# Side-chain substitutions in a nanobody directed at a RidA family protein

A glutamate stood at the centre of the target site, on a helix that also presented an arginine, two glutamines and a leucine, and it accepted hydrogen bonds from both a side chain and the backbone of the starting binder. The target was a RidA family protein from the Bacteroidota/Chlorobiota group, possibly a single domain of it, and the binder was a nanobody (VHH). All structures were computer models, and every effect on binding was predicted from them rather than measured.

Target sequence: MKKIITTEAPIPAGHYSQAICCQGLVFVAGQLPLDPSTGKMIEGDVEAQVRQTIQNVESILLASNSGLDHVLKSTIYIPDISYWPEVNRVYGECFGDHKPARAVIPCGPLHYGAALEMEVIAREAIE

Starting nanobody: QVQLQESGGGLVQAGGSLRLSCAASGRTFSIHIVGWFRKAPGKEREFVAAINWNNGRTYYADSVKGRFAFSRDNAKNTVYLQMNSLKPEDTAVYYCVASRSMVLINPKTSKFDYWGQGTQVTVSS

In silico complex, binder last:
Amino acid sequence: MKKIITTEAPIPAGHYSQAICCQGLVFVAGQLPLDPSTGKMIEGDVEAQVRQTIQNVESILLASNSGLDHVLKSTIYIPDISYWPEVNRVYGECFGDHKPARAVIPCGPLHYGAALEMEVIAREAIE
Amino acid sequence: QVQLQESGGGLVQAGGSLRLSCAASGRTFSIHIVGWFRKAPGKEREFVAAINWNNGRTYYADSVKGRFAFSRDNAKNTVYLQMNSLKPEDTAVYYCVASRSMVLINPKTSKFDYWGQGTQVTVSS
């Protein structure tokens, strides 16, 4: 079991790891649209928040010998179902031709008033 | 390990054109964004241009937009930067850069994993 930490994504503010790697799988903690350099919520619309959140996930994956093209399962939490079309569009732009198994789940308010939170399970790259 | 080799630099008169090449070798399947930075004497390195390898999306600094254009040859793992209407302020060492990231939010502040050795471009008055 391997714990991942990188300064290219927001440093954990609580009792969790950015990711845990075990048996070729990478489990990425829920990411919020925080600026990794400041640790604060970005100022931006839903699109900007989706892009920042996916970049935070990606930074952790890259530190884990993985990448967005190695994501197997993605789970996205949105506090307002009306965000679904824009979240879906921007997510698709970021993942391109790669289509992970996915769930988008309406939820209650997210920490910091975020428009989304995202967690993934990925595989490590095969060298 | 990815290695980047630039070529195509040189001396050109203002208003002229050059085409820079960047050939990638090694584990190139892990590269998703390729681009260029430049360093002029007495200035900080600045972003010039980038292309997403997977979808062809391009990004340009305002100072070069409309004058510089990407093309690529996937069979040779090579990108080209066509530089037209060159100005003396374009004089710099140009570095090819590459990233494992599939997402590019801010090209000016993005970190690139791999850097080439640089090629000199000099634009005379």

Residues were numbered sequentially along each chain, without an antibody numbering scheme. The central glutamate was the target's Glu58, approached by the nanobody's third complementarity-determining region (CDR3), where Met102, Val103 and Ile105 provided much of the packing. At the margins, nanobody Arg27 and Lys111 formed salt bridges with target Glu127 and Glu8, respectively. Each trial applied script-chosen substitutions to the nanobody and compared the result with the baseline, the best design up to that point.

## Asn106Lys and Lys111Arg

The first trial combined Asn106Lys and Lys111Arg in CDR3 and was predicted to boost binding. Position 106 made no persistent contact with either side chain. Lys111 had packed against the target's Glu8 and formed a salt bridge with it; arginine kept the bridge, lay against Gln55 and hydrogen-bonded to Ser59. Its broad guanidinium group can engage several partners at once, which may have helped, although the two substitutions were not separated. Both entered the baseline.

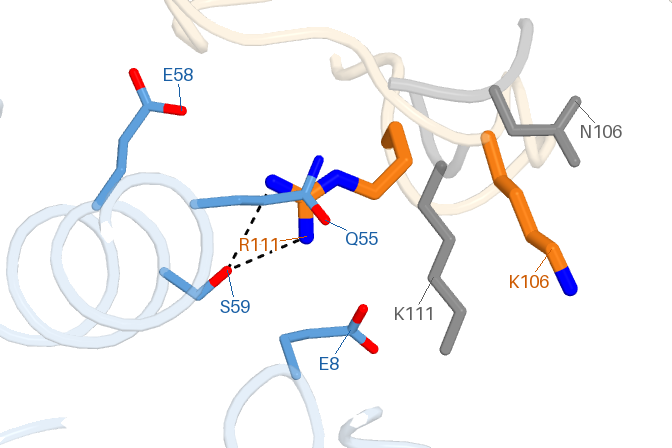
Lys111Arg and Asn106Lys near target Glu8, Gln55, Glu58 and Ser59, with old side chains in gray, new ones in orange and target residues in blue. Dashes in these pictures mark polar contacts in a single prediction; the description keeps to bonds found in a majority of the models.

## Ser110Trp

Ser110Trp, also in CDR3, came out behind in the prediction. The serine had only grazed the target's Glu8, and the tryptophan variant could not be placed reliably on the target. A large indole may have been difficult to accommodate at this polar margin. Serine was retained.

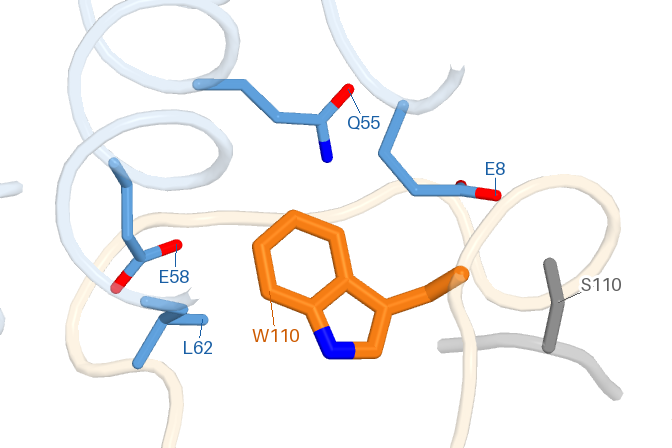
Ser110Trp laid onto the earlier design's pose, beside target Glu8, Gln55, Glu58 and Leu62.

## Phe29Ser and Ile105Val

Together, Phe29Ser in CDR1 and Ile105Val in CDR3 were predicted to diminish binding greatly, and neither was kept. Phe29 had no regular target contact, whereas Ile105 had rested on the target's Arg51, Gln52 and Gln55. The variant gave no dependable binding geometry. A phenylalanine at this point in CDR1 often supports the loop from within, so its removal may have acted indirectly, but this trial could not assign the loss to either substitution.

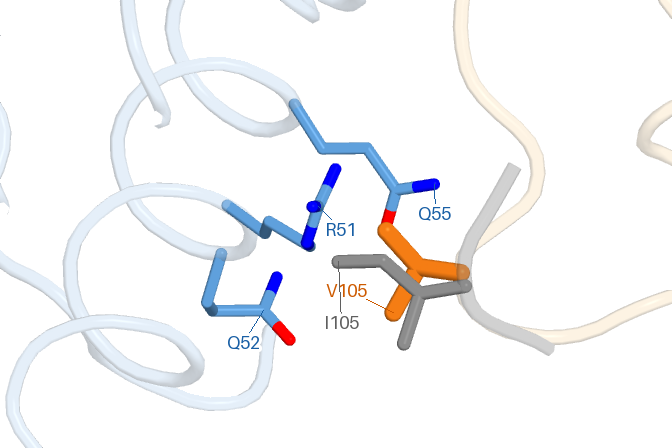
Ile105Val superimposed on the earlier design's pose, with target Arg51, Gln52 and Gln55.

## Ser101His

The CDR3 substitution Ser101His scored far below the baseline and was discarded. In the baseline model, serine made only marginal contact with the target's Glu58 and Leu62; with histidine, the arrangement of the complex became uncertain. A rigid ring close to the backbone may have been the wrong shape for the space against the helix.

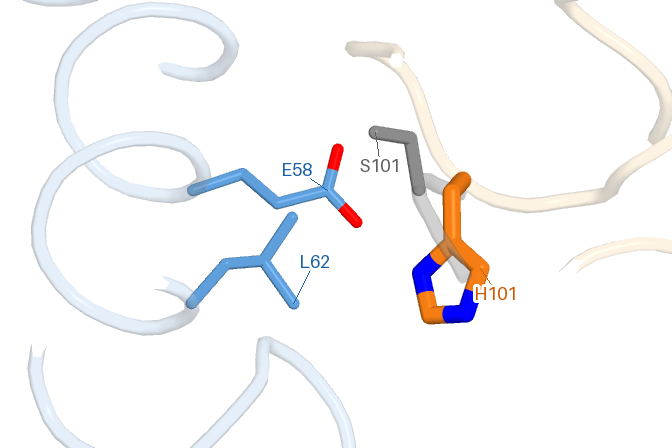
Ser101His beside target Glu58 and Leu62.

## Asn55Glu

In CDR2, Asn55Glu left predicted binding essentially unchanged. The asparagine had brushed the target's Glu93, while the glutamate formed a salt bridge with Arg51. Nanobody Asn54 also gained hydrogen bonds to the backbone of target Glu93 and Cys94, and nanobody Arg57 paired with Glu47. These additions brought no net advantage, perhaps because exposed polar groups give up favorable interactions with water when they pair. The baseline kept asparagine.

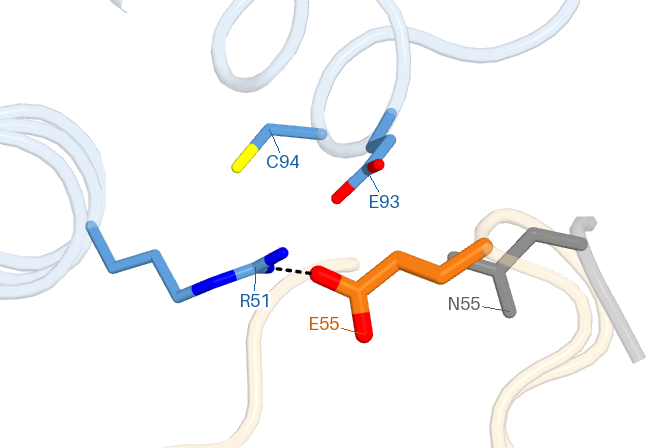
Asn55Glu with target Arg51, Glu93 and Cys94.

## Val34Met and Arg111Lys

Pairing Val34Met in CDR1 with the reversion Arg111Lys was predicted to destabilize the complex. Neither valine nor methionine at position 34 engaged the target consistently. Lysine preserved the salt bridge to the target's Glu8 but gave up arginine's packing on Gln55 and hydrogen bond to Ser59. That loss could have contributed, as could an internal effect of the methionine. Both substitutions were dropped.

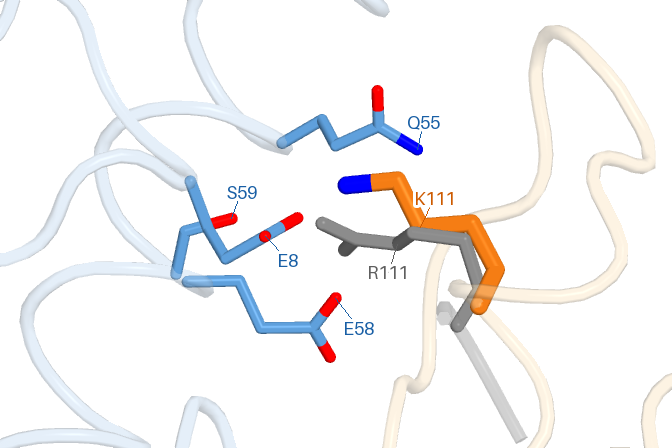
Arg111Lys near target Glu8, Gln55, Glu58 and Ser59.

## Asn55Lys and Met102Ile

The variant carrying Asn55Lys and Met102Ile came out far behind in the prediction and was set aside. Asn55 had scarcely reached the target's Glu93, but Met102 had packed against Leu68, Asp69 and Phe95 while its backbone hydrogen-bonded to Glu58. No credible placement emerged for the variant. Isoleucine branches next to the backbone and may have fitted this recess poorly; alternatively, the lysine may have been repelled by the target's Arg51.

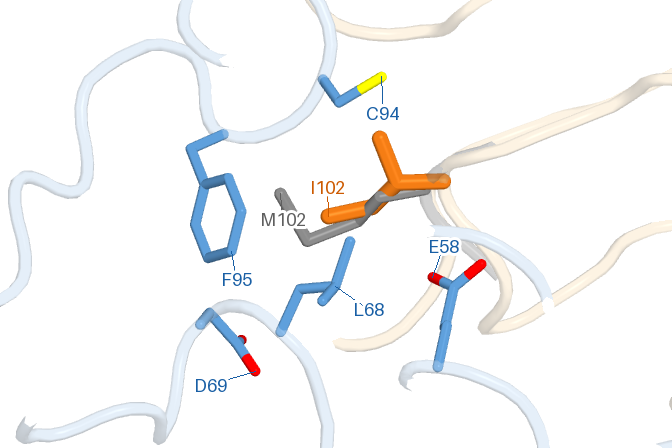
Met102Ile among target Glu58, Leu68, Asp69, Cys94 and Phe95.

## Ile105Leu

Ile105Leu scored level with the baseline. Like isoleucine, leucine lay against the target's Arg51, Gln52 and Gln55. These polar residues have hydrocarbon stems on which an aliphatic group can rest, and that surface apparently accepted either isomer. Isoleucine stayed in place.

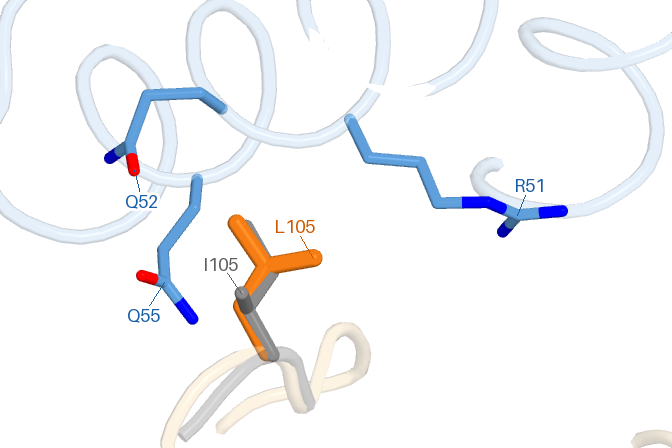
Ile105Leu against target Arg51, Gln52 and Gln55.

## Ser101Met and Met102His

The adjacent substitutions Ser101Met and Met102His were predicted to stabilize the complex. Where serine had made only glancing contact, Met101 packed along the target's Gln55, Glu58 and Leu62. His102 retained the backbone hydrogen bond to Glu58 and the packing on Leu68. It no longer lay against Phe95, but it packed on Glu58 and added hydrogen bonds to Glu58 and Asp69. Elsewhere, nanobody Val103 gained packing on Arg51 and Ile54, and nanobody Arg57 formed a salt bridge with Glu47.

A flexible methionine could plausibly follow the helix surface in a way that histidine at position 101 had not, while an imidazole at position 102 suited a recess with an acidic rim. Their separate contributions remained unknown, and both were carried forward.

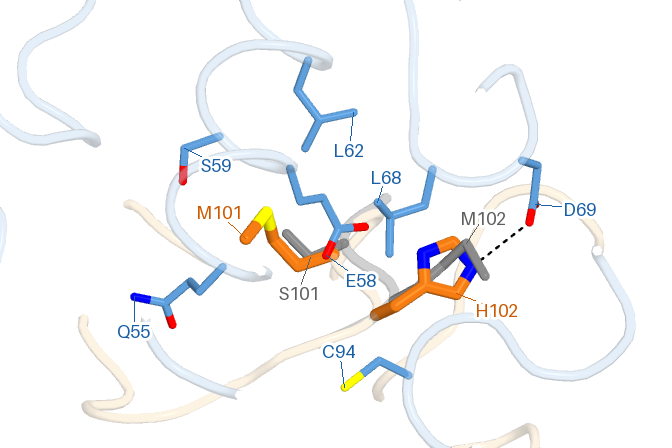
Met102His and Ser101Met with target Gln55, Glu58, Ser59, Leu62, Leu68, Asp69 and Cys94.

## Ser110Thr

Ser110Thr made no appreciable difference to predicted binding. In the updated baseline, Ser110 hydrogen-bonded to the target's Glu8, and threonine did the same. The shared hydroxyl seemed sufficient, with nothing gained from the extra methyl group, so serine remained.

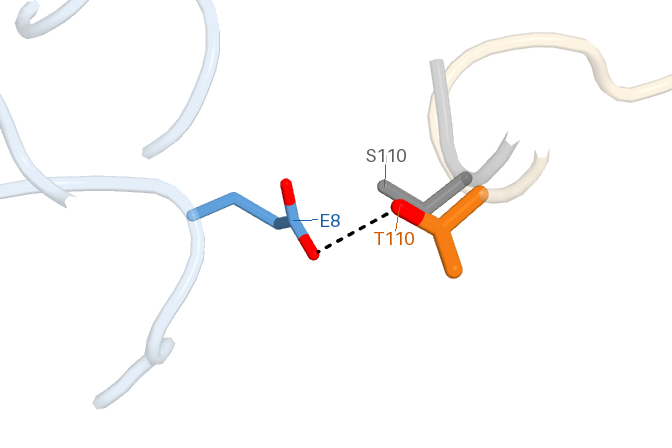
Ser110Thr beside target Glu8.

## Arg100Trp

Replacing a CDR3 arginine through Arg100Trp was predicted to diminish binding sharply. Arg100 had packed on the target's Leu62, and the variant lacked a well-defined position on the target. Although tryptophan is hydrophobic, its rigid rings may have been unable to reproduce the fit of arginine's long, flexible chain. The substitution was rejected.

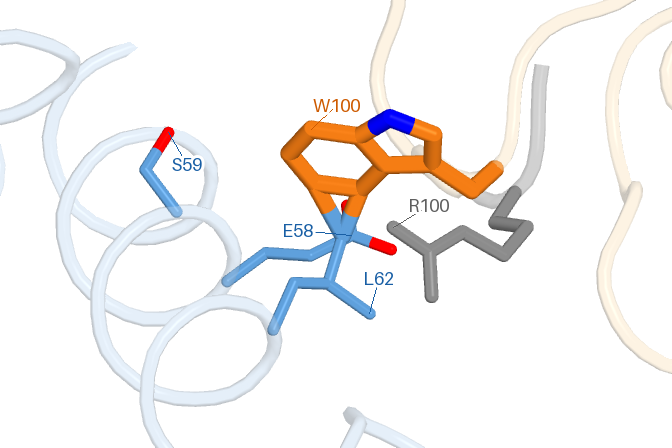
Arg100Trp near target Glu58, Ser59 and Leu62.

## Arg100Asn and Val103Ile

With Arg100Asn and Val103Ile, the design scored far below the baseline, and neither was adopted. Besides the contact of Arg100 with the target's Leu62, this trial disturbed a closely surrounded position: Val103 had packed against Arg51, Ile54, Gln55 and Cys94, with its backbone bonded to Glu58. The variant could not be modelled in a trustworthy orientation. Asparagine may have been too short, isoleucine too large, or both.

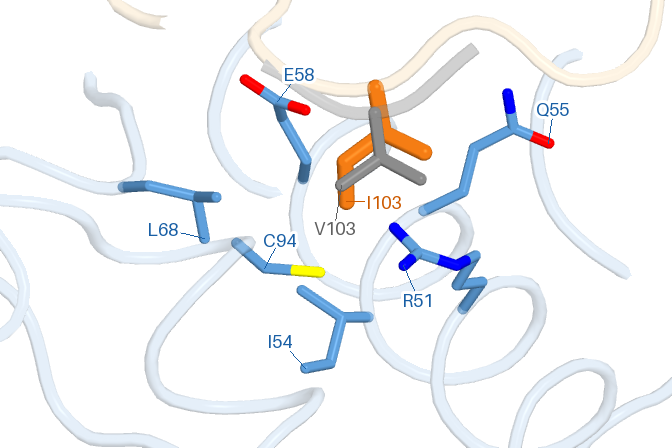
Val103Ile among target Arg51, Ile54, Gln55, Glu58, Leu68 and Cys94.

## Ile105Ser

Ile105Ser was predicted to destabilize the complex. Serine kept the backbone hydrogen bond that Ile105 now made to the target's Gln55 and added a hydrogen bond to Gln52, but the packing on Arg51, Gln52 and Gln55 disappeared. Nanobody Arg57 gained packing on Arg51 while losing its salt bridge to Glu93. The result suggested that nonpolar coverage was worth more here than another polar bond, and serine was not retained.

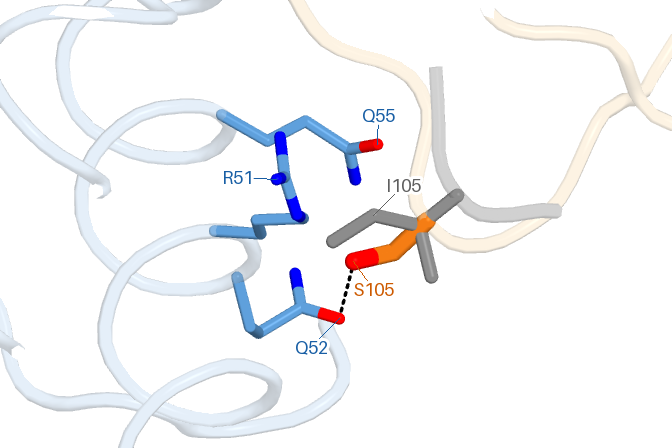
Ile105Ser with target Arg51, Gln52 and Gln55.

## Ile105Val

Introduced alone, Ile105Val came out ahead in the prediction and joined the baseline. Valine preserved the packing on the target's Arg51, Gln52 and Gln55 and the backbone bond to Gln55, while nanobody Arg57 gained packing on Arg51. A smaller aliphatic group may have allowed a closer fit. The new Arg57 contact was not a sufficient explanation, since it had also appeared with serine. In hindsight, Phe29Ser was the likelier cause of the earlier loss involving this valine, although the surrounding CDR3 had changed in the meantime.

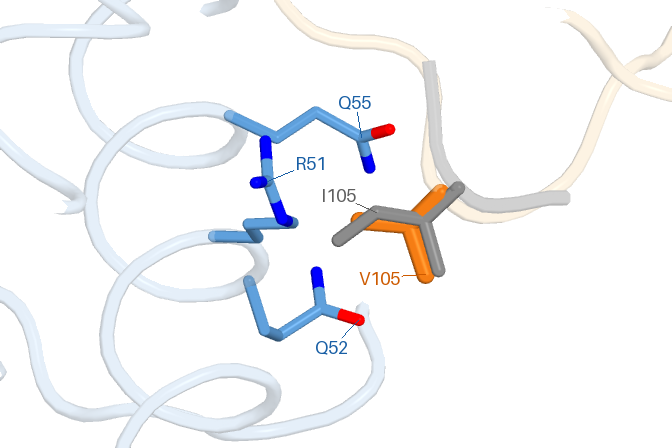
Ile105Val against target Arg51, Gln52 and Gln55.

## Lys106Ser and Arg111His

Lys106Ser with Arg111His scored about the same as the baseline. Lys106 had by now formed a salt bridge with the target's Asp35, whereas serine merely skirted Gln55. Histidine only brushed Glu8 and Gln55, giving up arginine's packing on them, its salt bridge and backbone bond with Glu8, and its bond to Ser59. Nanobody Val105 also lost packing on Gln55, and nanobody Lys108 lost a salt bridge to Glu8. The contacts did not explain why so much could be removed without a predicted cost. The baseline was unchanged.

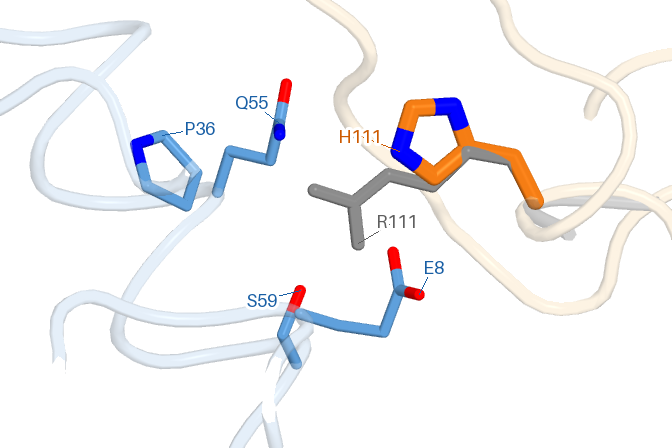
Arg111His near target Glu8, Pro36, Gln55 and Ser59.

## Arg100Lys and Met101Ile

The combination of Arg100Lys and Met101Ile was predicted to diminish binding. Lysine lost arginine's packing on the target's Leu62 and only just reached Glu58. Methionine had covered Gln55, Glu58, Ser59 and Leu62, but isoleucine packed on Glu58 alone. Target Gln55 gained hydrogen bonds from nanobody Arg111 and the Val103 backbone, while losing that from the Val105 backbone. Reduced coverage of the helix, particularly Leu62, was a plausible cause, and neither substitution was kept.

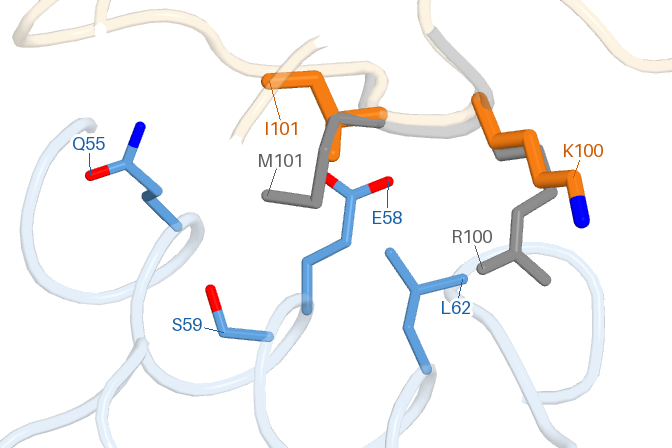
Met101Ile and Arg100Lys beside target Gln55, Glu58, Ser59 and Leu62.

## Arg27Trp and His102Gly

Arg27Trp in CDR1, combined with His102Gly, came out far behind in the prediction. The first removed the charge that had paired with the target's Glu127. The second removed the imidazole that had bonded to Glu58 and Asp69 and packed on Leu68, and glycine may also have loosened CDR3. The variant had no reliable placement, and either change could have been responsible. Both were discarded.

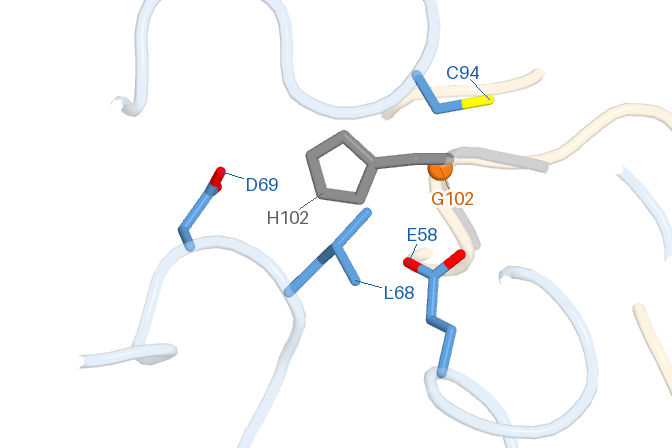
His102Gly laid onto the earlier design's pose, with target Glu58, Leu68, Asp69 and Cys94.

## The resulting design and the preferences of the site

The best design overall carried Ser101Met, Met102His, Ile105Val, Asn106Lys and Lys111Arg, all in CDR3. It scored far above the starting nanobody in predicted binding, although its interface was modelled with only moderate confidence.

Final nanobody: QVQLQESGGGLVQAGGSLRLSCAASGRTFSIHIVGWFRKAPGKEREFVAAINWNNGRTYYADSVKGRFAFSRDNAKNTVYLQMNSLKPEDTAVYYCVASRMHVLVKPKTSRFDYWGQGTQVTVSS

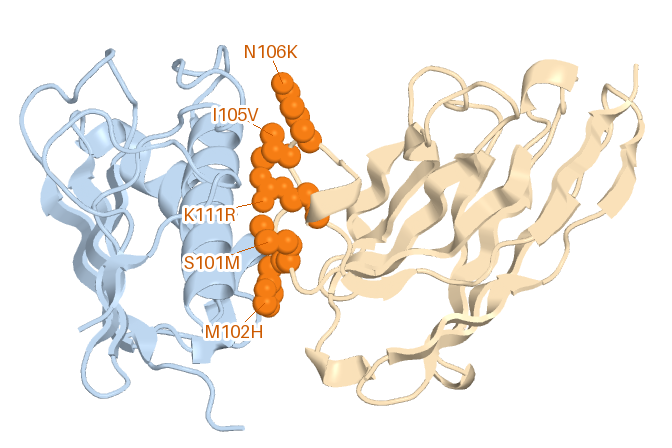
The whole final complex, with the target in pale blue, the nanobody in pale orange and side chains that differ from the start as orange spheres.

The predictions favored an interface carried by nanobody positions 100 to 103 and 105, fitted along the target helix from Arg51 to Leu62 and secured by backbone hydrogen bonds to Glu58 and Gln55. The preferred arrangement placed arginine at 100 against Leu62, a long and flexible methionine at 101 along the helix, and a hydrogen-bonding histidine at 102 between Glu58 and Asp69. Compact aliphatic side chains completed it, with valine at 103 against Ile54 and Cys94, and valine at 105 over Arg51, Gln52 and Gln55. Only at 105 was the preferred residue introduced on its own.

Around this core, nanobody Arg27, Arg57, Lys106, Lys108 and Arg111 met the target's acidic residues, and a small hydroxyl side chain at 110 served Glu8. Peripheral salt bridges were nevertheless a poor guide, since they could be added or removed without changing predicted binding. The predictions argued directly against tryptophan at 100 or 110, histidine at 101 and serine at 105. Less certainly, because the evidence came from paired substitutions, they discouraged shortening Arg100, branching at 101 or 102, glycine at 102, enlarging Val103, and replacing Arg27 or Phe29 in CDR1.